A phenylalanine on one of the target's strands marked one side of this binding site, which ran across neighbouring strands to a patch of proline, valine and leucine. The target was a bacterial spore germination immunoglobulin-like domain-containing protein from Mesorhizobium, and the binder was an antibody Fv, numbered here sequentially along each chain.

Target sequence: MEVTVRGTLPVGDTTENVTYFILDTAKRAIVGQVILPKAVPRSLAVSLTVKVPSTAGSLAIGTFDDGGNFQVASFLRVEIPAVDPSADRSDGAVGPSGR

Starting design: VH: QVQLVQSGAEVKKPGSSVKVSCKASGYKFTANAMHWVRQAPGQGLEWMGEILIGFDFTDYNQRFKGRVTITADESTSTAYMELSSLRSEDTAVYYCARSKRGHNHILDIWGQGTLVTVSS VL: DIVMTQTPLSLSVTPGQPASISCRSSQSLLLYGDNFLLHWYLQKPGQSPQLLIYELSKRASGVPDRFSGSGSGTDFTLKISRVEAEDVGVYYCMQVLQSPRTFGQGTKLEIK

Co-folded model of the target and the binder:
């Protein structure tokens, strides 16, 4: 299935691009990846699709630190396509900004 | 000091399988990616797939669908690529290449290559 | 699949002269703004490939500043301001925007 990665990238001067991983939190398995700028010179909303297994459950997005620990990228969220728009809210999905 | 050392050359018959090893040293193996790239004689580079070490995440070039399996053993810091149902067109040098942590698409260190010859 | 097309496929250059290698993609490699997910590799004779330029224009560690990368959209260029004997080999562009990752056919650089 395809999921949508949405959010607002941090503001900054770096030209670095970072691989973000999509984690299935129930299975503790990486199910997808996307490359995005680490920061941008002015605020930018992003929205892009990523293919994940159709059996994917609760999803988080983040990076790995030097110790190999998953660090959630709170400025991003993963949205699962809904047949009914209210279904996404029933999962308790709240964006990084509290939406 | 960062090194990738691959297993030796192999001669295989059509229809068989080959498993190439790639031993990493000089860096933390886990949470980095390992890629496999092949090069047929006199030809260019072809990306085969990648694995994120320690997280059982793989991404394969659809051209090899069902024939390529990429695995890793963290205890020995070794990645493996297995190619099955070999054909003469699979004669190539096979490279492993690692990517830097956080940039799992930049192939900054390459192994020496492993020649696999498939002939009847 | 994103197809990468290099021109020329072979290039013969007098030492000290500039060289230019073109790479074209079948679709845009733009990530954001001027960020393009395109890398360049050099394979010297009898050696493994080595990273030369990453993310369009960033030089890998130890790569001389006579190498530069540029481009936009679908058209990309690797330039060598003054070719030296150690620059002999095959140059490959690579896109990493989409799976599968794909390379150009290669451009062989020789010294006249």
């Amino acid at each position: 299935m395809e999921v949508t990665v949405r959010g607002t990238l941090p503001v900054g001067d770096t030209t670095e691009n970072v691989t973000y991983f999509i984690l299935d939190t129930a299975k503790r398995a990486i199910v997808g990846q996307v490359i995005l700028p680490k920061a941008v010179p002015r605020s930018l909303a992003v929205s892009l699709t990523v293919k994940v297994p159709s059996t994917a459950g609760s999803l988080a997005i983040g990076t790995f630190d030097d110790g190999g620990n998953f660090q959630v990228a709170s400025f991003l969220r993963v949205e699962i396509p809904a047949v009914d728009p209210s279904a996404d809210r029933s999962d308790g999905a709240v964006g990084p900004s509290g939406r | 000091q960062v090194q990738l050392v691959q297993s030796g050359a192999e001669v295989k018959k059509p229809g068989s399988s080959v498993k190439v090893s790639c031993k990493a040293s000089g860096y933390k193996f886990t949470a980095n990616a390992m890629h496999w790239v092949r090069q047929a004689p006199g030809q260019g580079l072809e990306w085969m797939g990648e694995i994120l070490i320690g997280f059982d995440f793989t991404d394969y070039n659809q051209r090899f669908k069902g024939r390529v399996t990429i695995t890793a053993d963290e205890s020995t810091s070794t990645a493996y690529m297995e190619l099955s149902s070999l054909r003469s067109e699979d004669t190539a040098v096979y490279y492993c290449a690692r990517s830097k942590r956080g940039h799992n698409h930049i192939l900054d260190i390459w192994g020496q290559g492993t020649l696999v010859t498939v002939s009847s | 699949d994103i197809v990468m097309t290099q021109t020329p496929l072979s290039l013969s250059v007098t030492p000290g002269q500039p060289a230019s290698i073109s790479c074209r993609s079948s679709q845009s490699l733009l990530l954001y703004g001027d960020n393009f997910l395109l890398h360049w590799y050099l394979q010297k004779p009898g050696q493994s490939p080595q990273l030369l330029i990453y993310e369009l224009s960033k030089r890998a560690s130890g790569v001389p500043d006579r190498f530069s990368g540029s481009g936009s959209g679908t058209d990309f260029t690797l330039k060598i301001s003054r070719v030296e004997a150690e620059d002999v080999g095959v140059y490959y562009c690579m896109q990493v925007l989409q799976s599968p990752r794909t390379f150009g056919q290669g451009t062989k650089l020789e010294i006249k």

Every structure and outcome below was computed, and none was measured in an experiment.

In the starting design, heavy-chain CDR-H2 lay against target Phe64, Phe21 and the strand from Ile30 to Gln33. CDR-H3 hydrogen-bonded along target Glu16 to Thr19, while light-chain CDR-L1 covered target Ile35, Pro37 and their surroundings.

The first variant, heavy-chain Phe57Trp + light-chain Leu37Gln, ranked far lower than the start. The phenylalanine had rested along target Ile30 to Gln33, and the leucine against target Ile35. The variant could not be placed reliably on the target, so its contacts were unknown. An oversized ring or a polar amide beside a nonpolar side chain could each have been responsible.

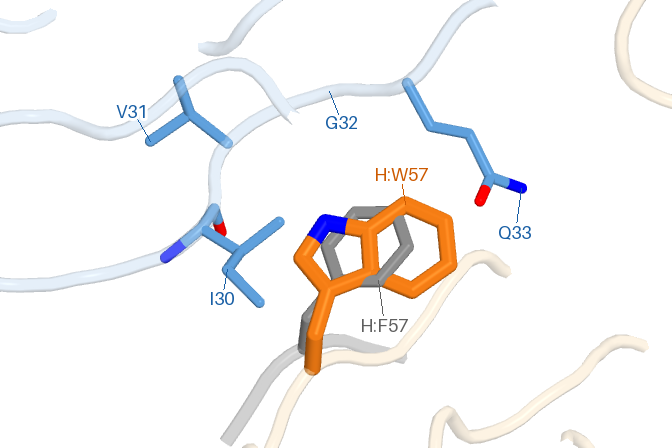
Heavy-chain Phe57Trp, with the old side chain in gray, the new one in orange and target Ile30 to Gln33 in blue. The close-ups each come from a single predicted structure, whose polar contacts are dashed; the text counts only contacts that most of the models share.

With heavy-chain Phe55Trp + Arg101Lys, predicted binding was improved. Phe55 had touched only target Phe64, whereas the larger indole also reached target Leu23, Arg28, Ala29 and Ile30. Lys101 gave up the arginine's salt bridge to target Asp66 and leaned on Phe64. The broader tryptophan contact was a plausible cause, though neither substitution was tested alone. Both were carried forward.

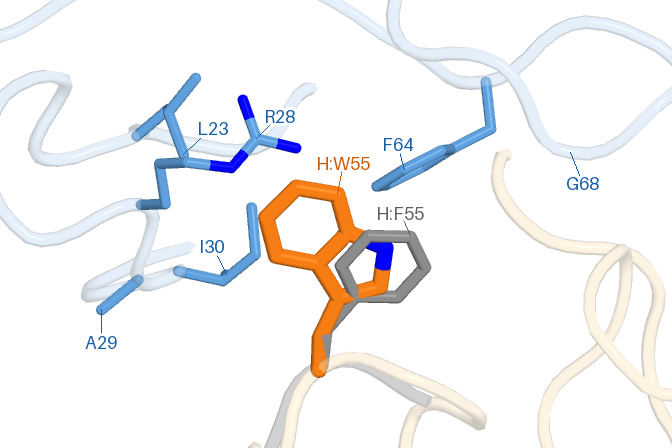
Heavy-chain Phe55Trp among target Leu23, Arg28, Ala29, Ile30 and Phe64.

Heavy-chain Lys101Ser gave a poorer predicted binder than the best design so far. Lysine's long hydrocarbon stem had lain against target Phe64, which the short serine only grazed, and heavy-chain Trp55 lost touch with target Arg28. Reach seemed to matter here, and lysine stayed.

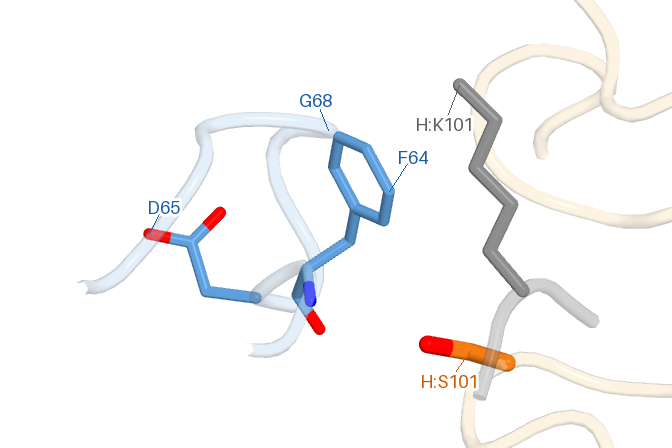
Heavy-chain Lys101Ser near target Phe64, Asp65 and Gly68.

Heavy-chain Phe57Met reduced predicted binding and was dropped. Methionine still met target Ile30 and Gln33 and added Gly32, but elsewhere heavy-chain Lys101 left target Phe64, and hydrogen bonds were both gained and lost. A flexible chain may have covered this strand less well than a flat, rigid ring.

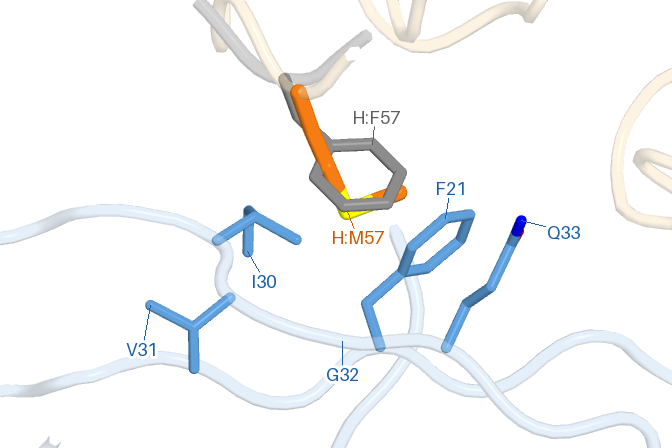
Heavy-chain Phe57Met with target Phe21 and Ile30 to Gln33.

Light-chain Leu37Ile ranked higher and joined the best design so far. Both isomers touched target Asn17 and Ile35, so the difference appeared to lie nearby. Light-chain Tyr32 gained a hydrogen bond to the backbone of target Ser47, and light-chain Asn35 replaced light-chain Glu55 as a hydrogen-bond partner of Asn17. Branching close to the backbone may have settled CDR-L1 into a better shape.

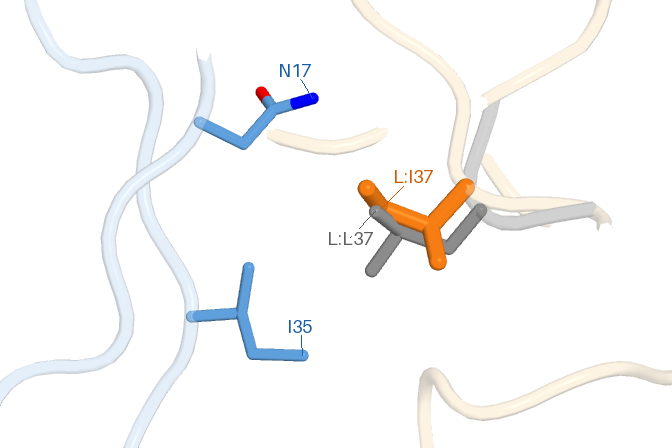
Light-chain Leu37Ile beside target Asn17 and Ile35.

Light-chain Arg101Leu was inferior by the score and was not kept. This CDR-L3 arginine had only brushed target Gln33, and leucine made no lasting contact with the target. So faint an interaction did little to explain the loss.

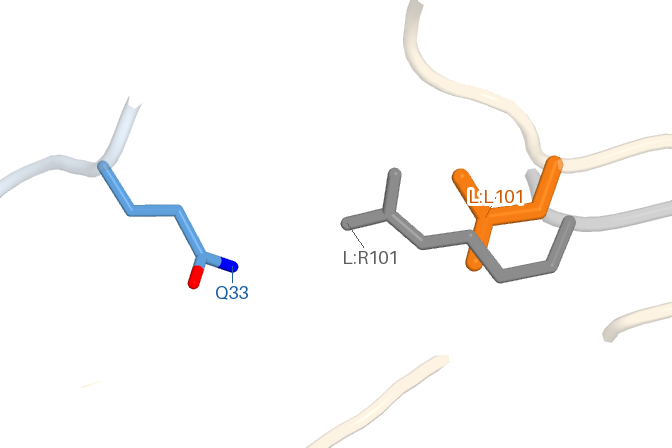
Light-chain Arg101Leu near target Gln33.

Heavy-chain Lys28Tyr left predicted binding essentially unchanged. Either residue sat against target Gly67 and hydrogen-bonded to its backbone, suggesting that this CDR-H1 position could accept quite different side chains. Contacts gained elsewhere brought no net benefit, and lysine remained.

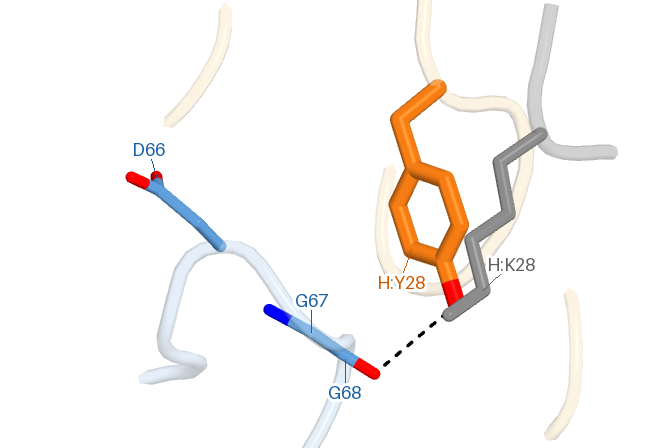
Heavy-chain Lys28Tyr beside target Asp66, Gly67 and Gly68.

Light-chain Tyr32Phe was expected to hurt binding badly. The ring still lay among target Pro37, Leu44, Val46 and Leu48, but the hydrogen bond to the target's Ser47 backbone was gone, along with contact to Leu36. Since only a hydroxyl had been removed, that group probably anchored the ring within this otherwise nonpolar patch. Tyrosine was retained.

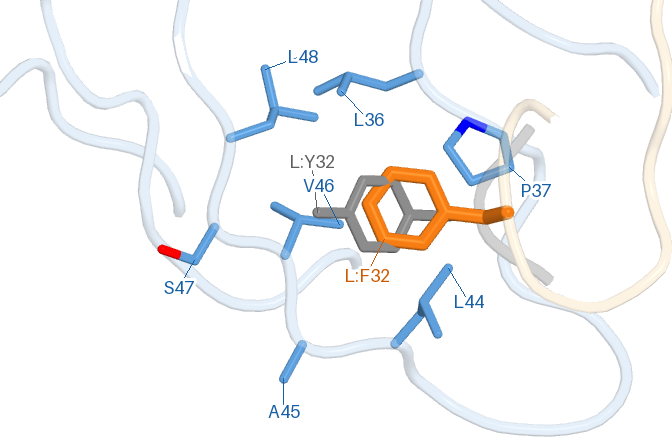
Light-chain Tyr32Phe among target Leu36, Pro37 and Leu44 to Leu48.

Heavy-chain Phe57Ile ranked far below the best design so far. Phenylalanine had covered target Ile30, Val31 and Gln33, while the isoleucine variant yielded no trustworthy bound structure. Both residues are hydrophobic, so the position apparently depended on shape as well.

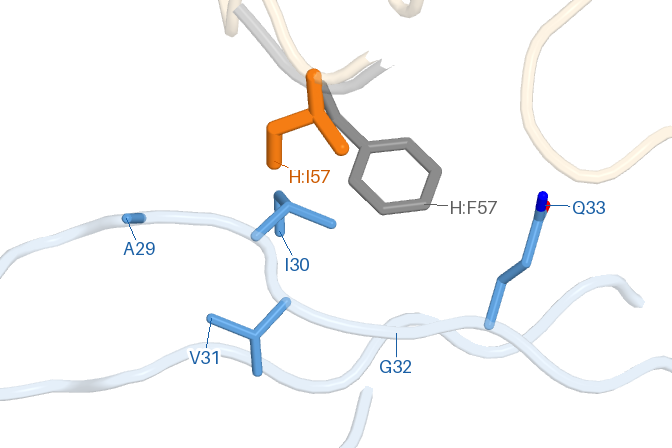
Heavy-chain Phe57Ile, laid onto the earlier design's pose, with target Ala29 to Gln33.

Predicted binding was reduced by light-chain Asn35Arg. Arginine kept the contact with target Pro37 but exchanged the hydrogen bond to target Asn17 for one to the backbone of target Lys38, and light-chain Tyr32 slipped off target Leu36. The shorter amide seemed better matched to the distance to Asn17, and it stayed.

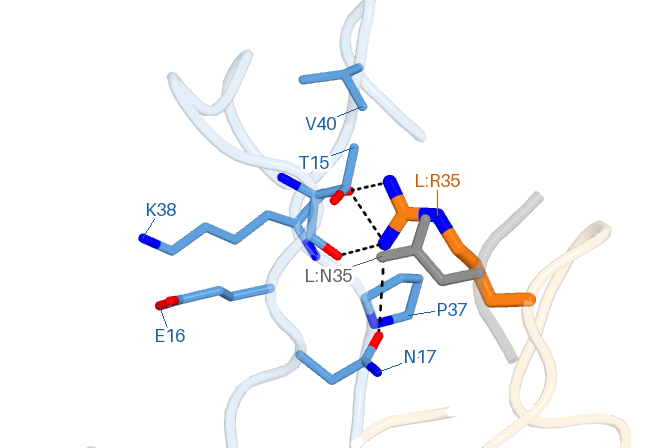
Light-chain Asn35Arg near target Asn17, Pro37 and Lys38.

Light-chain Ile37Thr ranked about level with the best design so far, which kept its isoleucine. Threonine held on to target Ile35 but no longer touched target Asn17. Like isoleucine, it branches at the beta carbon, which fitted the idea that shape counted for more than hydrophobicity here.

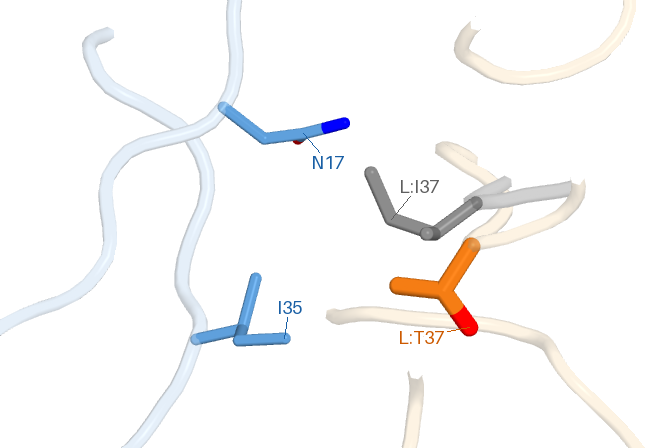
Light-chain Ile37Thr beside target Asn17 and Ile35.

Heavy-chain Asn104His + light-chain Glu55Asn made a poorer predicted binder. Asn104 had hydrogen-bonded to the backbones of target Asn17 and Thr19 and to the Thr19 side chain. Histidine lay against target Thr19 and Phe21 but bonded only through its own backbone, while light-chain Asn55 gained a hydrogen bond to Asn17. The thinner network at heavy-chain position 104 may have outweighed that gain, but the effects could not be separated. Neither substitution was kept.

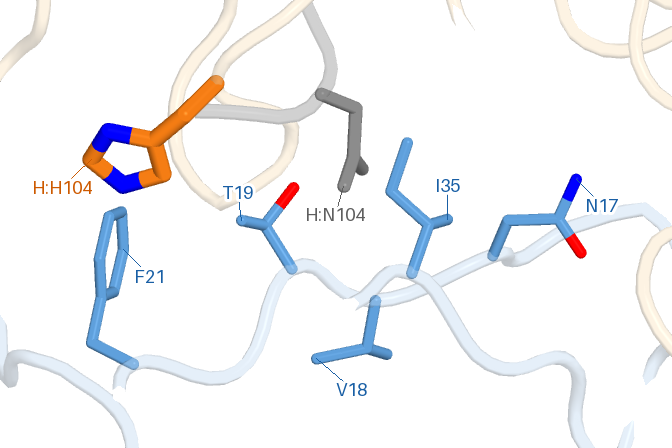
Heavy-chain Asn104His among target Asn17, Val18, Thr19, Phe21 and Ile35.

Light-chain Asn35Thr sharply reduced predicted binding and was discarded. Where asparagine had bonded to target Asn17 and touched target Pro37, threonine found no consistent partner, and light-chain Tyr32 again lost target Leu36. Being polar was evidently not enough without the amide's reach and geometry.

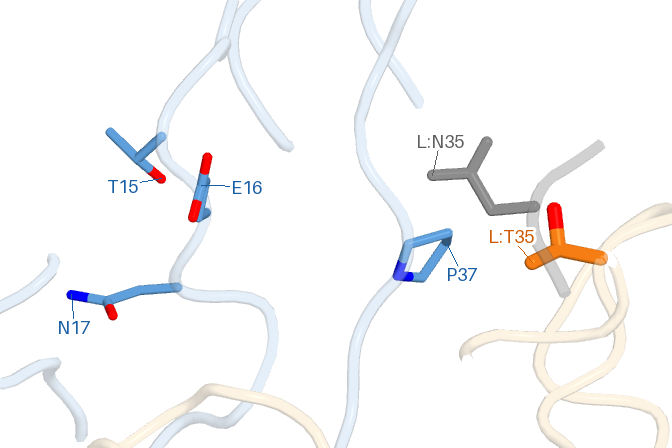
Light-chain Asn35Thr near target Thr15, Glu16, Asn17 and Pro37.

Heavy-chain Phe57Val was far inferior by the score. As with isoleucine, no dependable binding arrangement emerged, leaving no new contacts to inspect. A short, beta-branched side chain presumably could not stand in for a ring spanning target Ile30, Val31 and Gln33.

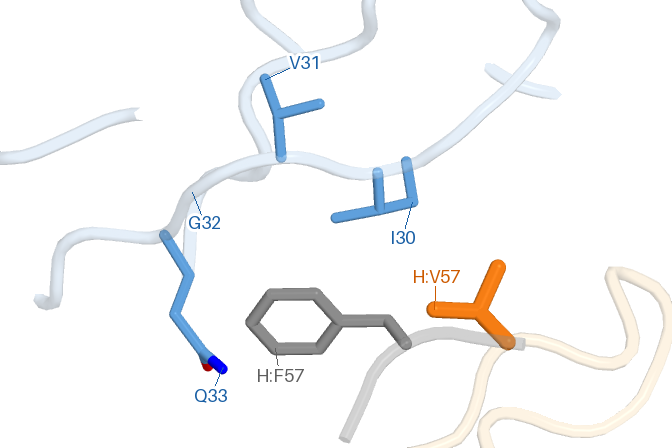
Heavy-chain Phe57Val with target Ile30, Val31, Gly32 and Gln33.

Heavy-chain Phe57Tyr improved predicted binding and was carried forward. Tyrosine preserved the ring's contact with target Ile30 and Val31 and now hydrogen-bonded to target Gln33, as did heavy-chain His105. The likely advantage was that it kept the six-membered ring while offering a polar partner to the glutamine's amide.

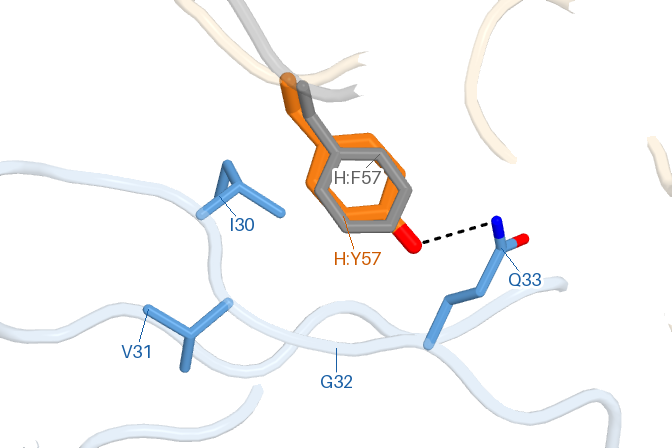
Heavy-chain Phe57Tyr with target Ile30, Val31, Gly32 and Gln33.

Heavy-chain Tyr57His + Asn104Asp ranked far lower, and both were set aside. Histidine touched target Ile30 and bonded to its backbone but lost Val31 and Gln33. Aspartate bonded to target Asn17 but lost the hydrogen bonds to target Thr19, perhaps because a carboxylate cannot donate them as an amide can. Either substitution, or both, could have caused the fall.

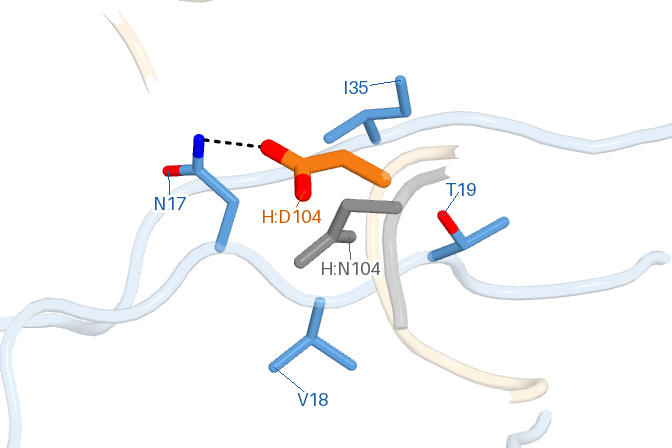
Heavy-chain Asn104Asp among target Asn17, Val18, Thr19 and Ile35.

Light-chain Tyr32His was expected to hurt binding. The smaller ring still touched target Pro37 and Leu44 but no longer reached Leu36, Val46, Leu48 or the Ser47 backbone. Together with the phenylalanine variant, this suggested that the patch favored tyrosine's full length, hydroxyl included, and tyrosine stayed.

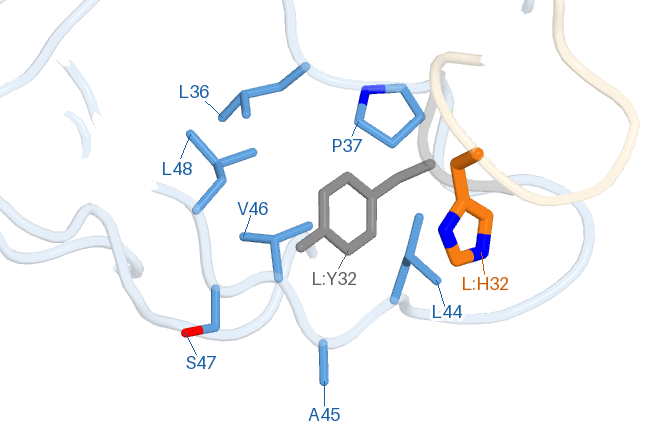
Light-chain Tyr32His among target Leu36, Pro37 and Leu44 to Leu48.

Heavy-chain Gly102Ser produced a better predicted binder and was kept. Its backbone hydrogen bond to the backbone of target Thr19 persisted while its neighbours shifted. Heavy-chain His103 gained contact with target Glu16 and Val18, including a hydrogen bond to Glu16, as heavy-chain Asn104 released target Asn17 and Val18. Serine is less flexible than glycine and may have favored a different fit of CDR-H3 along the strand.

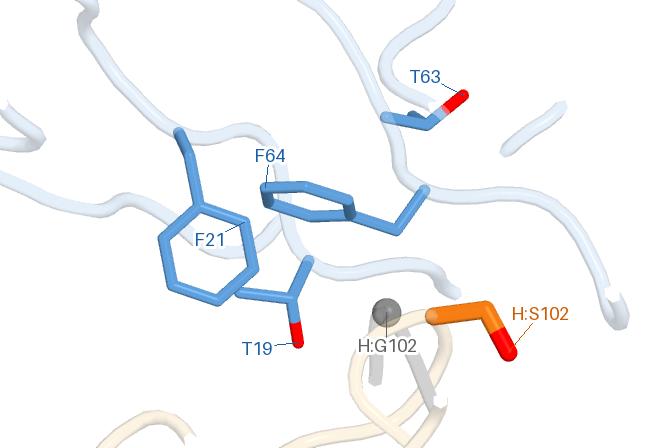
Heavy-chain Gly102Ser near target Thr19, Phe21, Thr63 and Phe64.

That variant was the best overall and ranked far higher than the start. It carried heavy-chain Phe55Trp + Phe57Tyr + Arg101Lys + Gly102Ser and light-chain Leu37Ile, and its interface was predicted with confidence.

Final design: VH: QVQLVQSGAEVKKPGSSVKVSCKASGYKFTANAMHWVRQAPGQGLEWMGEILIGWDYTDYNQRFKGRVTITADESTSTAYMELSSLRSEDTAVYYCARSKKSHNHILDIWGQGTLVTVSS VL: DIVMTQTPLSLSVTPGQPASISCRSSQSLLLYGDNFILHWYLQKPGQSPQLLIYELSKRASGVPDRFSGSGSGTDFTLKISRVEAEDVGVYYCMQVLQSPRTFGQGTKLEIK

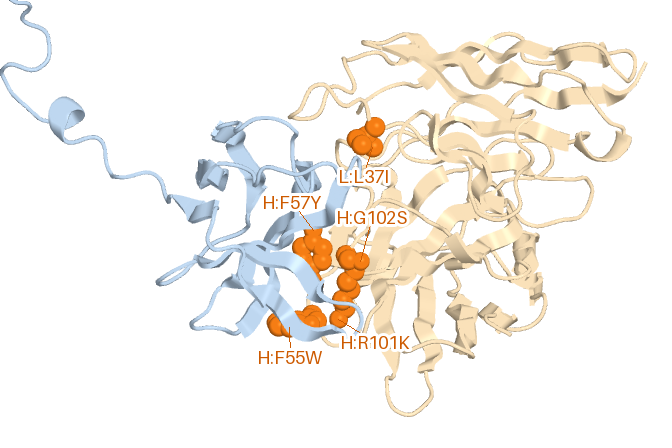
The whole final complex, with the target in pale blue, the binder in pale orange and the side chains that differ from the start as orange spheres.

Against this target, the predictions favored aromatic rings that covered nonpolar surface and also made a hydrogen bond. Tyrosine did both at heavy-chain position 57, over target Ile30, Val31 and Gln33, and at light-chain position 32, between target Pro37 and the Ser47 backbone. Around target Phe64, they favored heavy-chain Trp55 and Lys101 as a pair. Along the strand bearing target Thr19, they preferred serine at heavy-chain position 102 and probably asparagine at 104, although the latter was only replaced alongside other substitutions. Near target Asn17 and Ile35, they favored asparagine at light-chain position 35 and a beta-branched residue at 37.

By the same predictions, the choices to avoid were nonaromatic side chains at heavy-chain position 57, especially beta-branched ones, and a short serine at heavy-chain position 101. In the light chain, they were losing the Tyr32 hydroxyl, replacing Asn35 with threonine or arginine, and exchanging Arg101 for leucine.